Target, speedy protein 1-A-like from Hyperolius riggenbachi: MRRAFHKLLDDRAIEIFLQHDGCKRVSDKYLLAMVLVYFSRAGLSIAEYNIRNFYAALFLANQMEEDIPFYYSIFLFADWYFSSEEDFKEATKTLFRRMRFRAWVSREECRHVMKRLSHRGLRRKRMDHHGLAHRDFRMTIEECTAMEPGSGYVCDQCSRSRPRSWCCIMQ

Starting binder, a 116-residue nanobody (VHH): QVQLVESGGGLVQPGGRLRLSCAASGFATNNYLSQWYRQSPGTERELVAAILDSIGATDYGDSVKGRFTISRDNAKTTVYLEMNSLKPEDTATYYCSAQKSGGEYWGRGTQVTVSS

The predicted pose of the binder on its target:
Amino acid sequence: MRRAFHKLLDDRAIEIFLQHDGCKRVSDKYLLAMVLVYFSRAGLSIAEYNIRNFYAALFLANQMEEDIPFYYSIFLFADWYFSSEEDFKEATKTLFRRMRFRAWVSREECRHVMKRLSHRGLRRKRMDHHGLAHRDFRMTIEECTAMEPGSGYVCDQCSRSRPRSWCCIMQ
Amino acid sequence: QVQLVESGGGLVQPGGRLRLSCAASGFATNNYLSQWYRQSPGTERELVAAILDSIGATDYGDSVKGRFTISRDNAKTTVYLEMNSLKPEDTATYYCSAQKSGGEYWGRGTQVTVSS
């Protein structure tokens, strides 16, 4: 299972997504370890270690871990692999049910999985201003959802170094 | 600090119905996983129902499918368990649980007794 996950991370499309997430806000090593936990809990076959399940699992990991999840960048890249938002939601629900609703990952379990992962694409530490697994976030859901579509996320640190950041549009 | 408070338990006759409520406070957001569990004396806790409202996902334990419905209010501060066609085997302490951001939270439970 780890070998199949590492091979998935070698996919060029996933590499481009991971590079796009410059702050590692939606795809740090902790969140990527949660994706592997979800793949394991769902009993995914090697063939099911694919881009669609990667984005579905990453979306769910962000929802469970973040106080104010930031989905826009996930949706932007997932759009190429799903026919609609409804298709994406259905894939996420399917994954969730296959996991028997076990979407919560303890800090200890996640750290254990993180220690066993050694792929180059997993050398991703979230920038300090975004915190660790308990994710301190400066915008409320109301502030995030009130932003215009395509305006991006505006965190204190990211906005000073990046003119536009993504913000969640669904939450 | 997060708090979960169950209510709506009680004594009911077989074939009856009850509505349990779980009021949540102290969460920063409403995108947490909510679950109902139950436990009878001498048994392990059993998952009854789960809801992750943000994606419209619900599921149920096999023993309650078709009889119980989990839902969440418009403000998403209260989770409900509608229990229909109650059986003596449904007698248990019912607990709500919420899971988010590396935390697992539990209420103190509410008793449901199904008896003639």

The site on the target combined nonpolar helical residues (Phe59, Met64, Phe96), two loop aromatics (Phe101, Trp104) and a polar stretch comprising Gln63, Glu65, Glu66 and Asp67. The starting binder met it with all three CDRs and framework residue Leu47. Numbering is sequential along each chain and follows no antibody scheme.

All structures and effects on binding were predicted computationally, not measured. Each trial was made on, and compared with, the best design so far, termed the template.

## Trial 1: E104Q

Glu104 in CDR3 rested against target Trp104. Predicted engagement of the target by the E104Q variant persisted unchanged, and the edit was not retained. Glutamine lay against the same indole, suggesting that this contact did not require a negative charge.

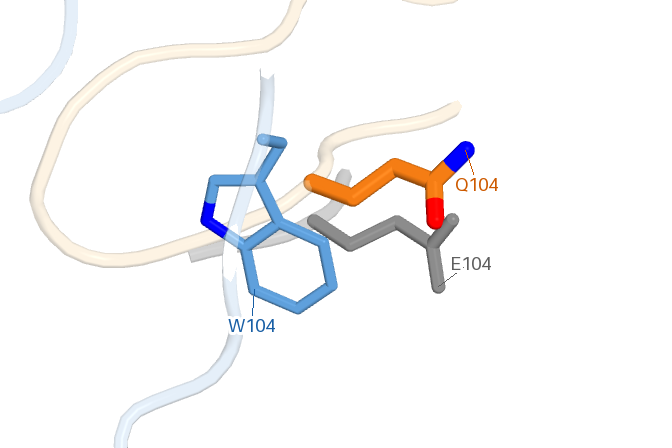
E104Q beside target Trp104, with the old side chain in gray, the new one in orange and the target in blue. In every panel, a dashed line is a polar contact in that particular model; a bond that most other predictions lack is treated as absent in the text.

## Trial 2: S101N

Ser101 in CDR3 shared a main-chain hydrogen bond with target Met64, packed against target Glu65 and bonded to its backbone. Our calculations indicated that S101N was neutral toward complex formation, so the template stood. Asparagine exchanged the Glu65 hydrogen bond for one to target Asp67 and kept the other contacts, apparently an even trade.

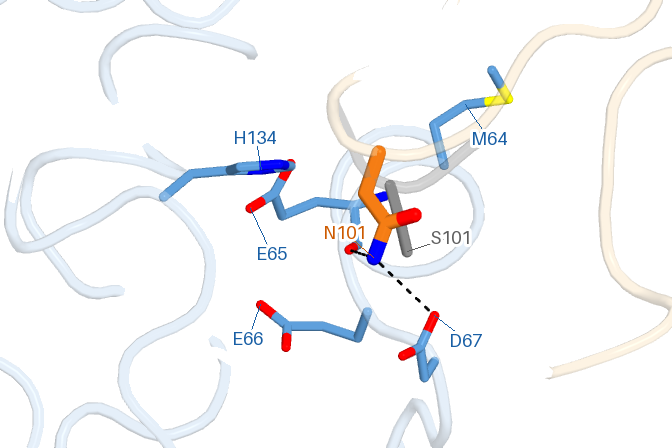
S101N with target Met64, Glu65, Glu66, Asp67 and His134.

## Trial 3: S101V

The same serine, bonded to target Met64 and Glu65, was next changed to valine. Introduced into this binder, S101V was a predicted setback for binding and was discarded. The variant could not be placed reliably on the target, leaving its contacts unknown. A nonpolar, β-branched side chain may have suited neither the polar surroundings nor the loop conformation.

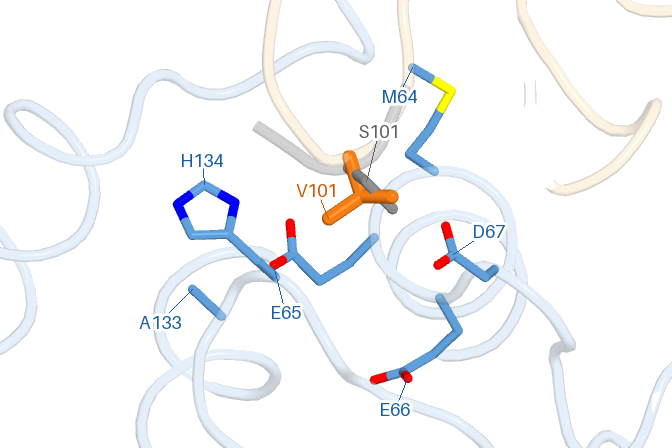
S101V laid onto the template's pose, near target Met64, Glu65, Asp67 and His134.

## Trial 4: L33I/G103P

Leu33 in CDR1 contacted target Met64 and Phe96, while Gly103 in CDR3 grazed target Trp104. Modeling suggested that, upon L33I/G103P, the binder lost affinity, and neither edit was kept. No dependable binding geometry emerged. Isoleucine might have fitted the nonpolar patch poorly, or proline might have distorted CDR3, but the two effects could not be separated.

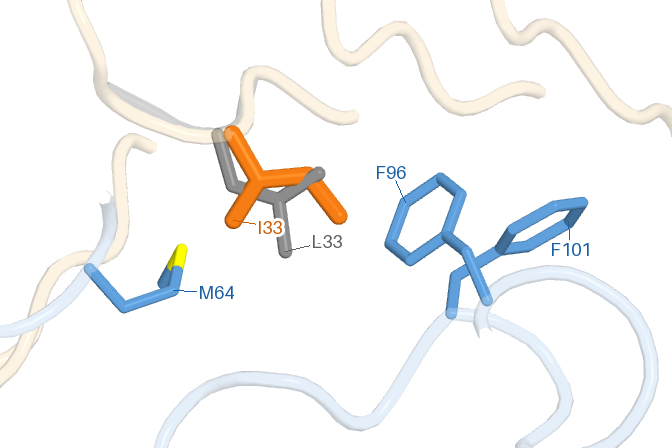
L33I laid onto the template's pose, with target Met64, Phe96 and Phe101.

## Trial 5: A28S

Ala28 in CDR1 had no consistent contact with the target. Modeled engagement by the A28S variant was essentially unchanged, and alanine stayed. Serine only brushed target Asp67, probably too peripherally for its hydroxyl to matter.

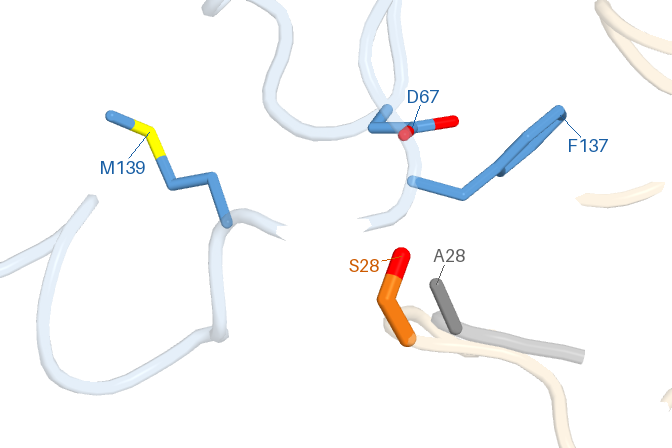
A28S with target Asp67, Phe137 and Met139.

## Trial 6: T58R

Thr58 in CDR2 made glancing contact with target Arg97 and Phe101. Our calculations indicated that T58R neither favored nor disfavored complex formation, and it was not adopted. Arginine merely skimmed Phe101, so its added length and charge seemed to find no partner.

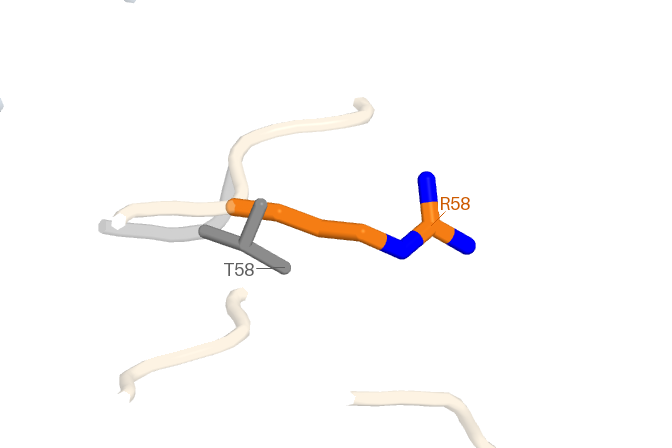
T58R, with no target residue near enough to be drawn.

## Trial 7: L52F

Leu52 in CDR2 lay against target Phe96. In this binder, L52F was a predicted improvement for binding, and the variant became the template. Phenylalanine packed against target Leu60, Gln63 and Met64. Binder Ile55 also gained contact with Leu60 and Gln63, and binder Lys100 with Met64. The larger, flat ring probably filled space along the helical surface and helped seat its neighbors.

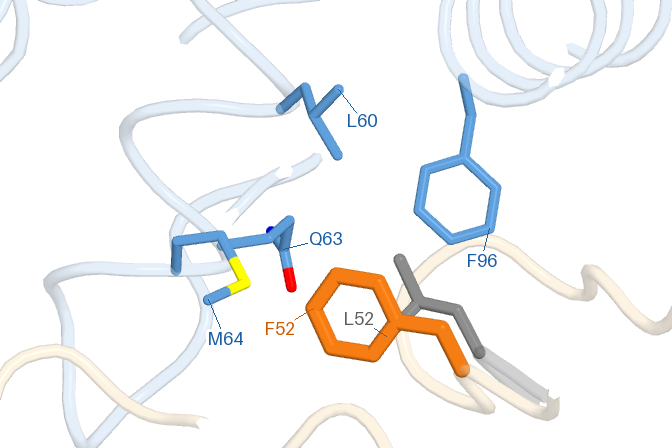
L52F with target Leu60, Gln63, Met64 and Phe96.

## Trial 8: I55L

Ile55 in CDR2 sat among target Phe59, Leu60, Gln63, Thr92 and Phe96. Modeling suggested that I55L cost the binder affinity, so isoleucine was retained. Leucine reached target Lys93 but no longer packed against Leu60 or Gln63. Because the two side chains are isomers, the result pointed to a preference for shape beyond hydrophobicity alone.

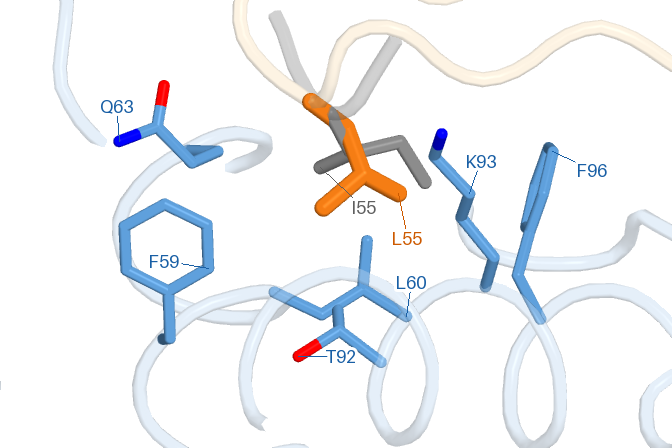
I55L among target Phe59, Leu60, Gln63, Thr92, Lys93 and Phe96.

## Trial 9: L33W

Binder Leu33, in contact with target Met64 and Phe96, was changed to tryptophan. Predicted engagement by the L33W variant waned sharply, and the edit was rejected. Tryptophan kept both contacts and added target Leu60, while binder Gln99 gained contact with Met64 and hydrogen bonds to the backbone of target Phe101 and Ala103. However, binder Phe52 lost Leu60 and Met64, and binder Ile55 lost Leu60. The indole probably crowded CDR2 away from packing that the new contacts could not replace.

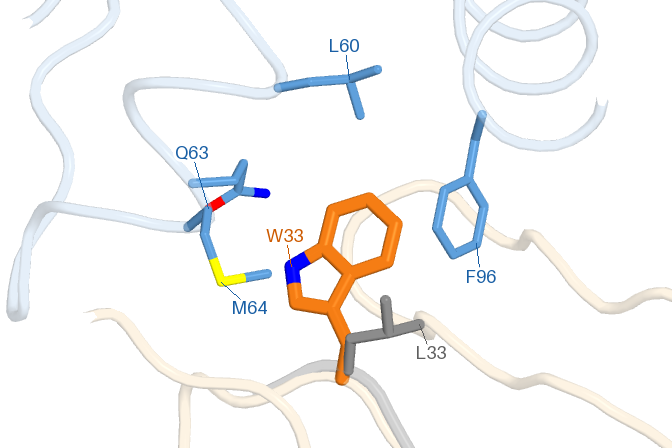
L33W with target Leu60, Gln63, Met64 and Phe96, the template laid onto the variant's pose.

## Trial 10: S54K

Ser54 in CDR2 rested on target Gln63. Our calculations indicated that S54K disfavored complex formation, and serine stayed. Lysine kept that contact, hydrogen-bonded to Gln63 and reached the backbone of target Glu66. Binder Asn31 and Lys100 both lost their bonds to the Gln63 backbone, and Lys100 left target Met64 while forming a salt bridge with target Asp67. The new lysine appeared to compete for backbone groups that were already satisfied.

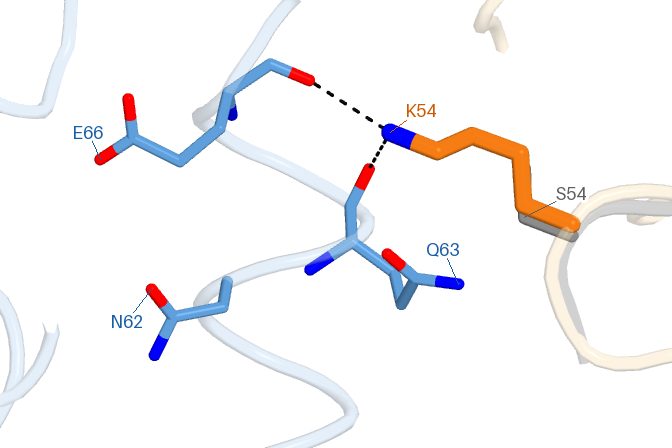
S54K with target Asn62, Gln63 and Glu66.

## Trial 11: E104F

Binder Glu104, lying against target Trp104, was this time changed to phenylalanine. E104F was computed to be an improvement for binding and was carried forward. The ring packed against Trp104, and the backbone of binder Gly103 gained a hydrogen bond to that residue. Since glutamine had been neutral, aromatic packing was a likelier cause than removal of the charge.

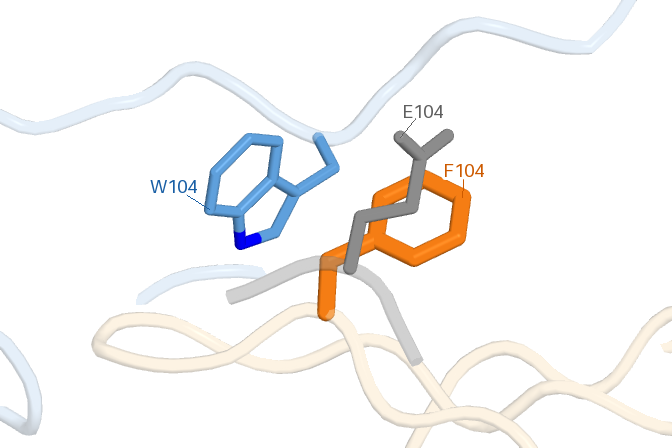
E104F beside target Trp104.

## Trial 12: D53E/G103D

Asp53 in CDR2 had no stable target contact, whereas Gly103 in CDR3 bonded through its backbone to target Trp104. Modeling suggested that, upon D53E/G103D, the binder gained affinity, and both edits entered the template. Glu53 likewise found no steady partner, while Asp103 kept the Trp104 bond and formed a salt bridge with target Arg107.

The backbones of binder Ser101 and Gly102 gained bonds to Trp104 and Arg107, respectively. Binder Lys100 lost its backbone bond to Trp104, and binder Ser54 its packing against target Gln63. The new charge pair was a plausible source of the gain, although neither edit was tested alone.

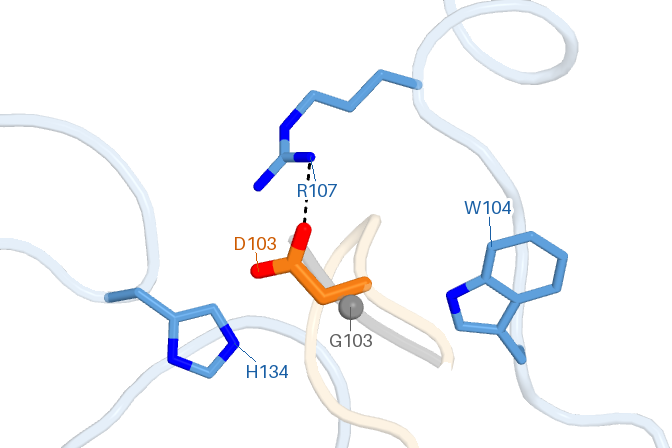
G103D with target Trp104, Arg107 and His134.

## Trial 13: K100V

Lys100 in CDR3 hydrogen-bonded to the backbone of target Gln63 and Glu66 and lay along target Met64. Predicted engagement by the K100V variant fell steeply, and lysine was retained. Valine scarcely reached Met64. Binder Ser101 shifted from target Glu65 to Asp67, binder Gly102 gained a main-chain bond with Met64, and binder Ile55 lost target Leu60. Lysine's reach and terminal amine had probably anchored the loop in a way valine could not.

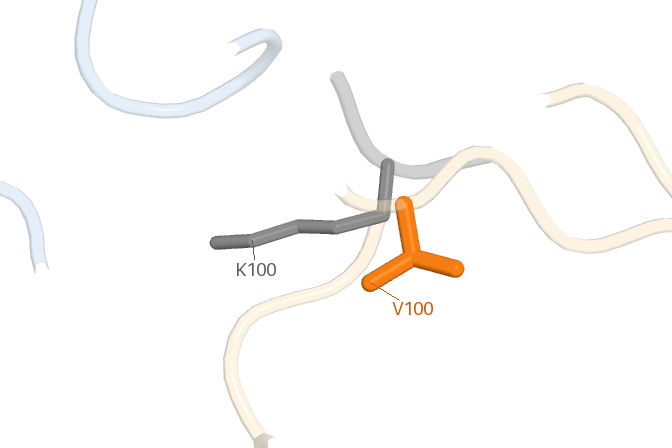
K100V, with the template laid onto the variant's pose and no target residue near enough to be drawn.

## Trial 14: S101K

Binder Ser101 now contacted target Glu65 and His134, with a hydrogen bond to Glu65 and backbone bonds to target Met64 and Trp104. Our calculations indicated that S101K was neutral toward complex formation, and the template stood. Lysine kept both backbone bonds and the Glu65 packing, exchanging the rest for a salt bridge with target Asp67. Together with asparagine and valine, it suggested a position tolerant of polar side chains without β-branching.

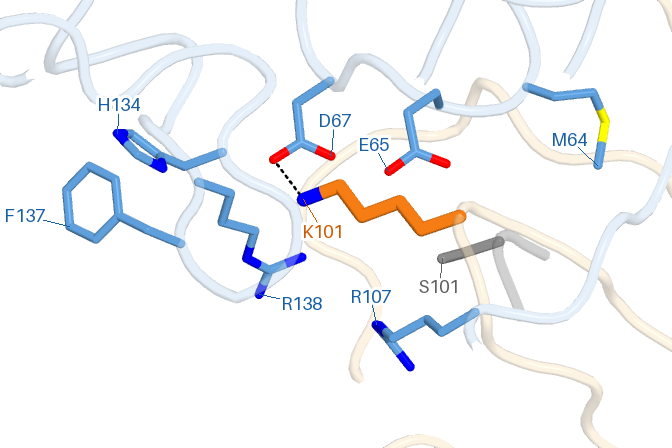
S101K with nearby target residues, including Met64, Glu65, Asp67 and His134.

## Trial 15: I55N

Binder Ile55, surrounded by target Phe59, Leu60, Gln63, Thr92 and Phe96, was changed to asparagine. I55N was a large predicted setback for binding and was discarded. Only marginal contacts with Leu60, Gln63 and Thr92 remained, and binder Asn31 lost its hydrogen bond to Gln63. A polar amide was presumably a poor filler for this largely nonpolar patch.

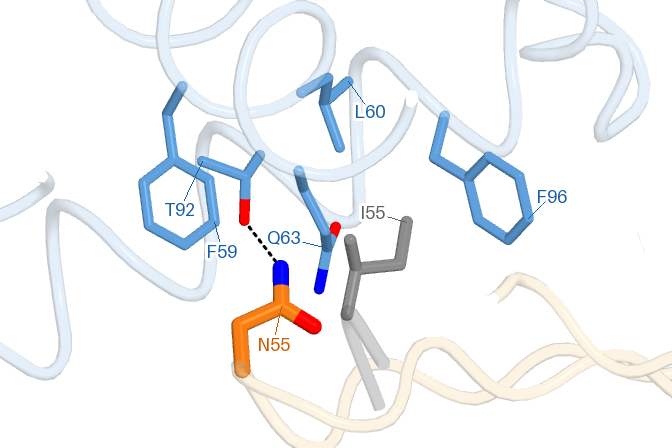
I55N among target Phe59, Leu60, Gln63, Thr92 and Phe96.

## Trial 16: D59G

Asp59 in CDR2 packed against target Arg97 and Phe101 and formed a salt bridge with Arg97. Modeling suggested that, upon D59G, the binder gained affinity, and the variant became the template. Glycine hardly touched Phe101. The backbone of binder Gly56 gained a hydrogen bond to target Lys93, while binder Ala57 lost its packing there and binder Asn31 lost a bond to target Gln63. These contacts did not readily explain the gain, though glycine may have let CDR2 settle differently.

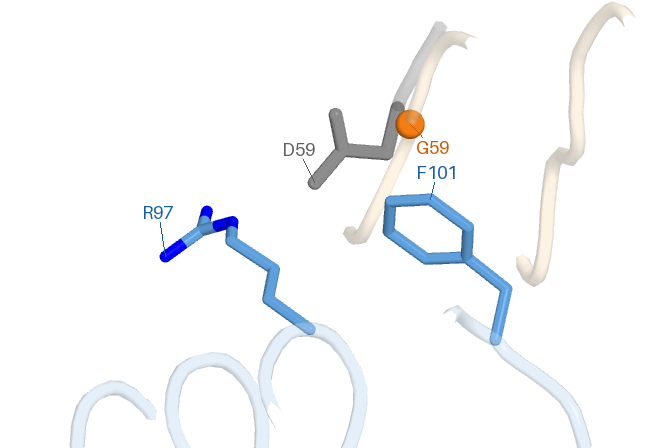
D59G with target Arg97 and Phe101.

## Trial 17: T29A

Thr29 in CDR1 only lightly touched target Asp67 in this template. Predicted engagement by the T29A variant persisted unchanged, and threonine was kept. Alanine made similarly faint contact, suggesting that the hydroxyl contributed little.

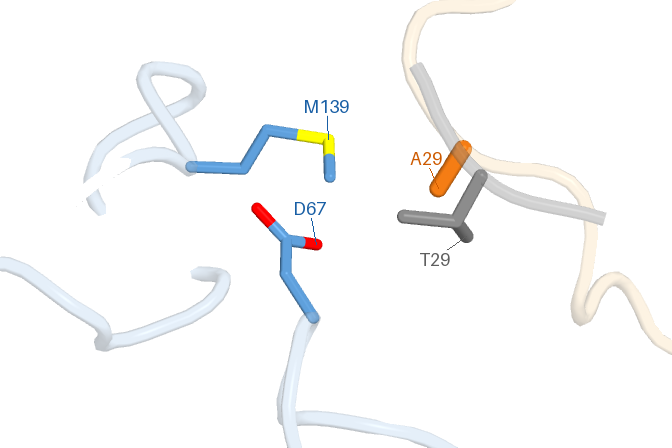
T29A with target Asp67 and Met139.

## Final design and target preferences

The best design overall, L52F/D53E/D59G/G103D/E104F: QVQLVESGGGLVQPGGRLRLSCAASGFATNNYLSQWYRQSPGTERELVAAIFESIGATGYGDSVKGRFTISRDNAKTTVYLEMNSLKPEDTATYYCSAQKSGDFYWGRGTQVTVSS

It was predicted to bind far better than the starting nanobody, and its interface was modeled with confidence.

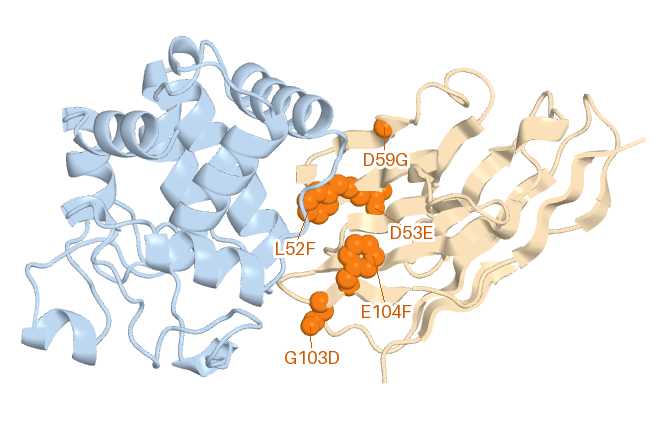
The final complex, with the target in pale blue, the binder in pale orange and side chains differing from the start as orange spheres.

The predictions favored closely fitted nonpolar packing over the target's helical patch around Leu60, Met64 and Phe96. On the binder, this meant an aromatic ring at position 52, isoleucine at 55 and a moderately sized leucine at 33. In CDR3, they favored lysine at 100 to reach the backbone of target Gln63 and Glu66, a polar residue at 101, and phenylalanine at 104 against target Trp104. Aspartate at 103, facing target Arg107, was favored jointly with glutamate at 53. Glycine was preferred to aspartate at 59 despite the lost salt bridge, whereas the edits tried at 28, 29 and 58 made little difference.

The predictions argued most strongly against tryptophan's bulk at binder position 33, a polar amide at 55 and a short nonpolar residue at 100. They also disfavored leucine at 55, lysine at 54, valine at 101 and the L33I/G103P pair.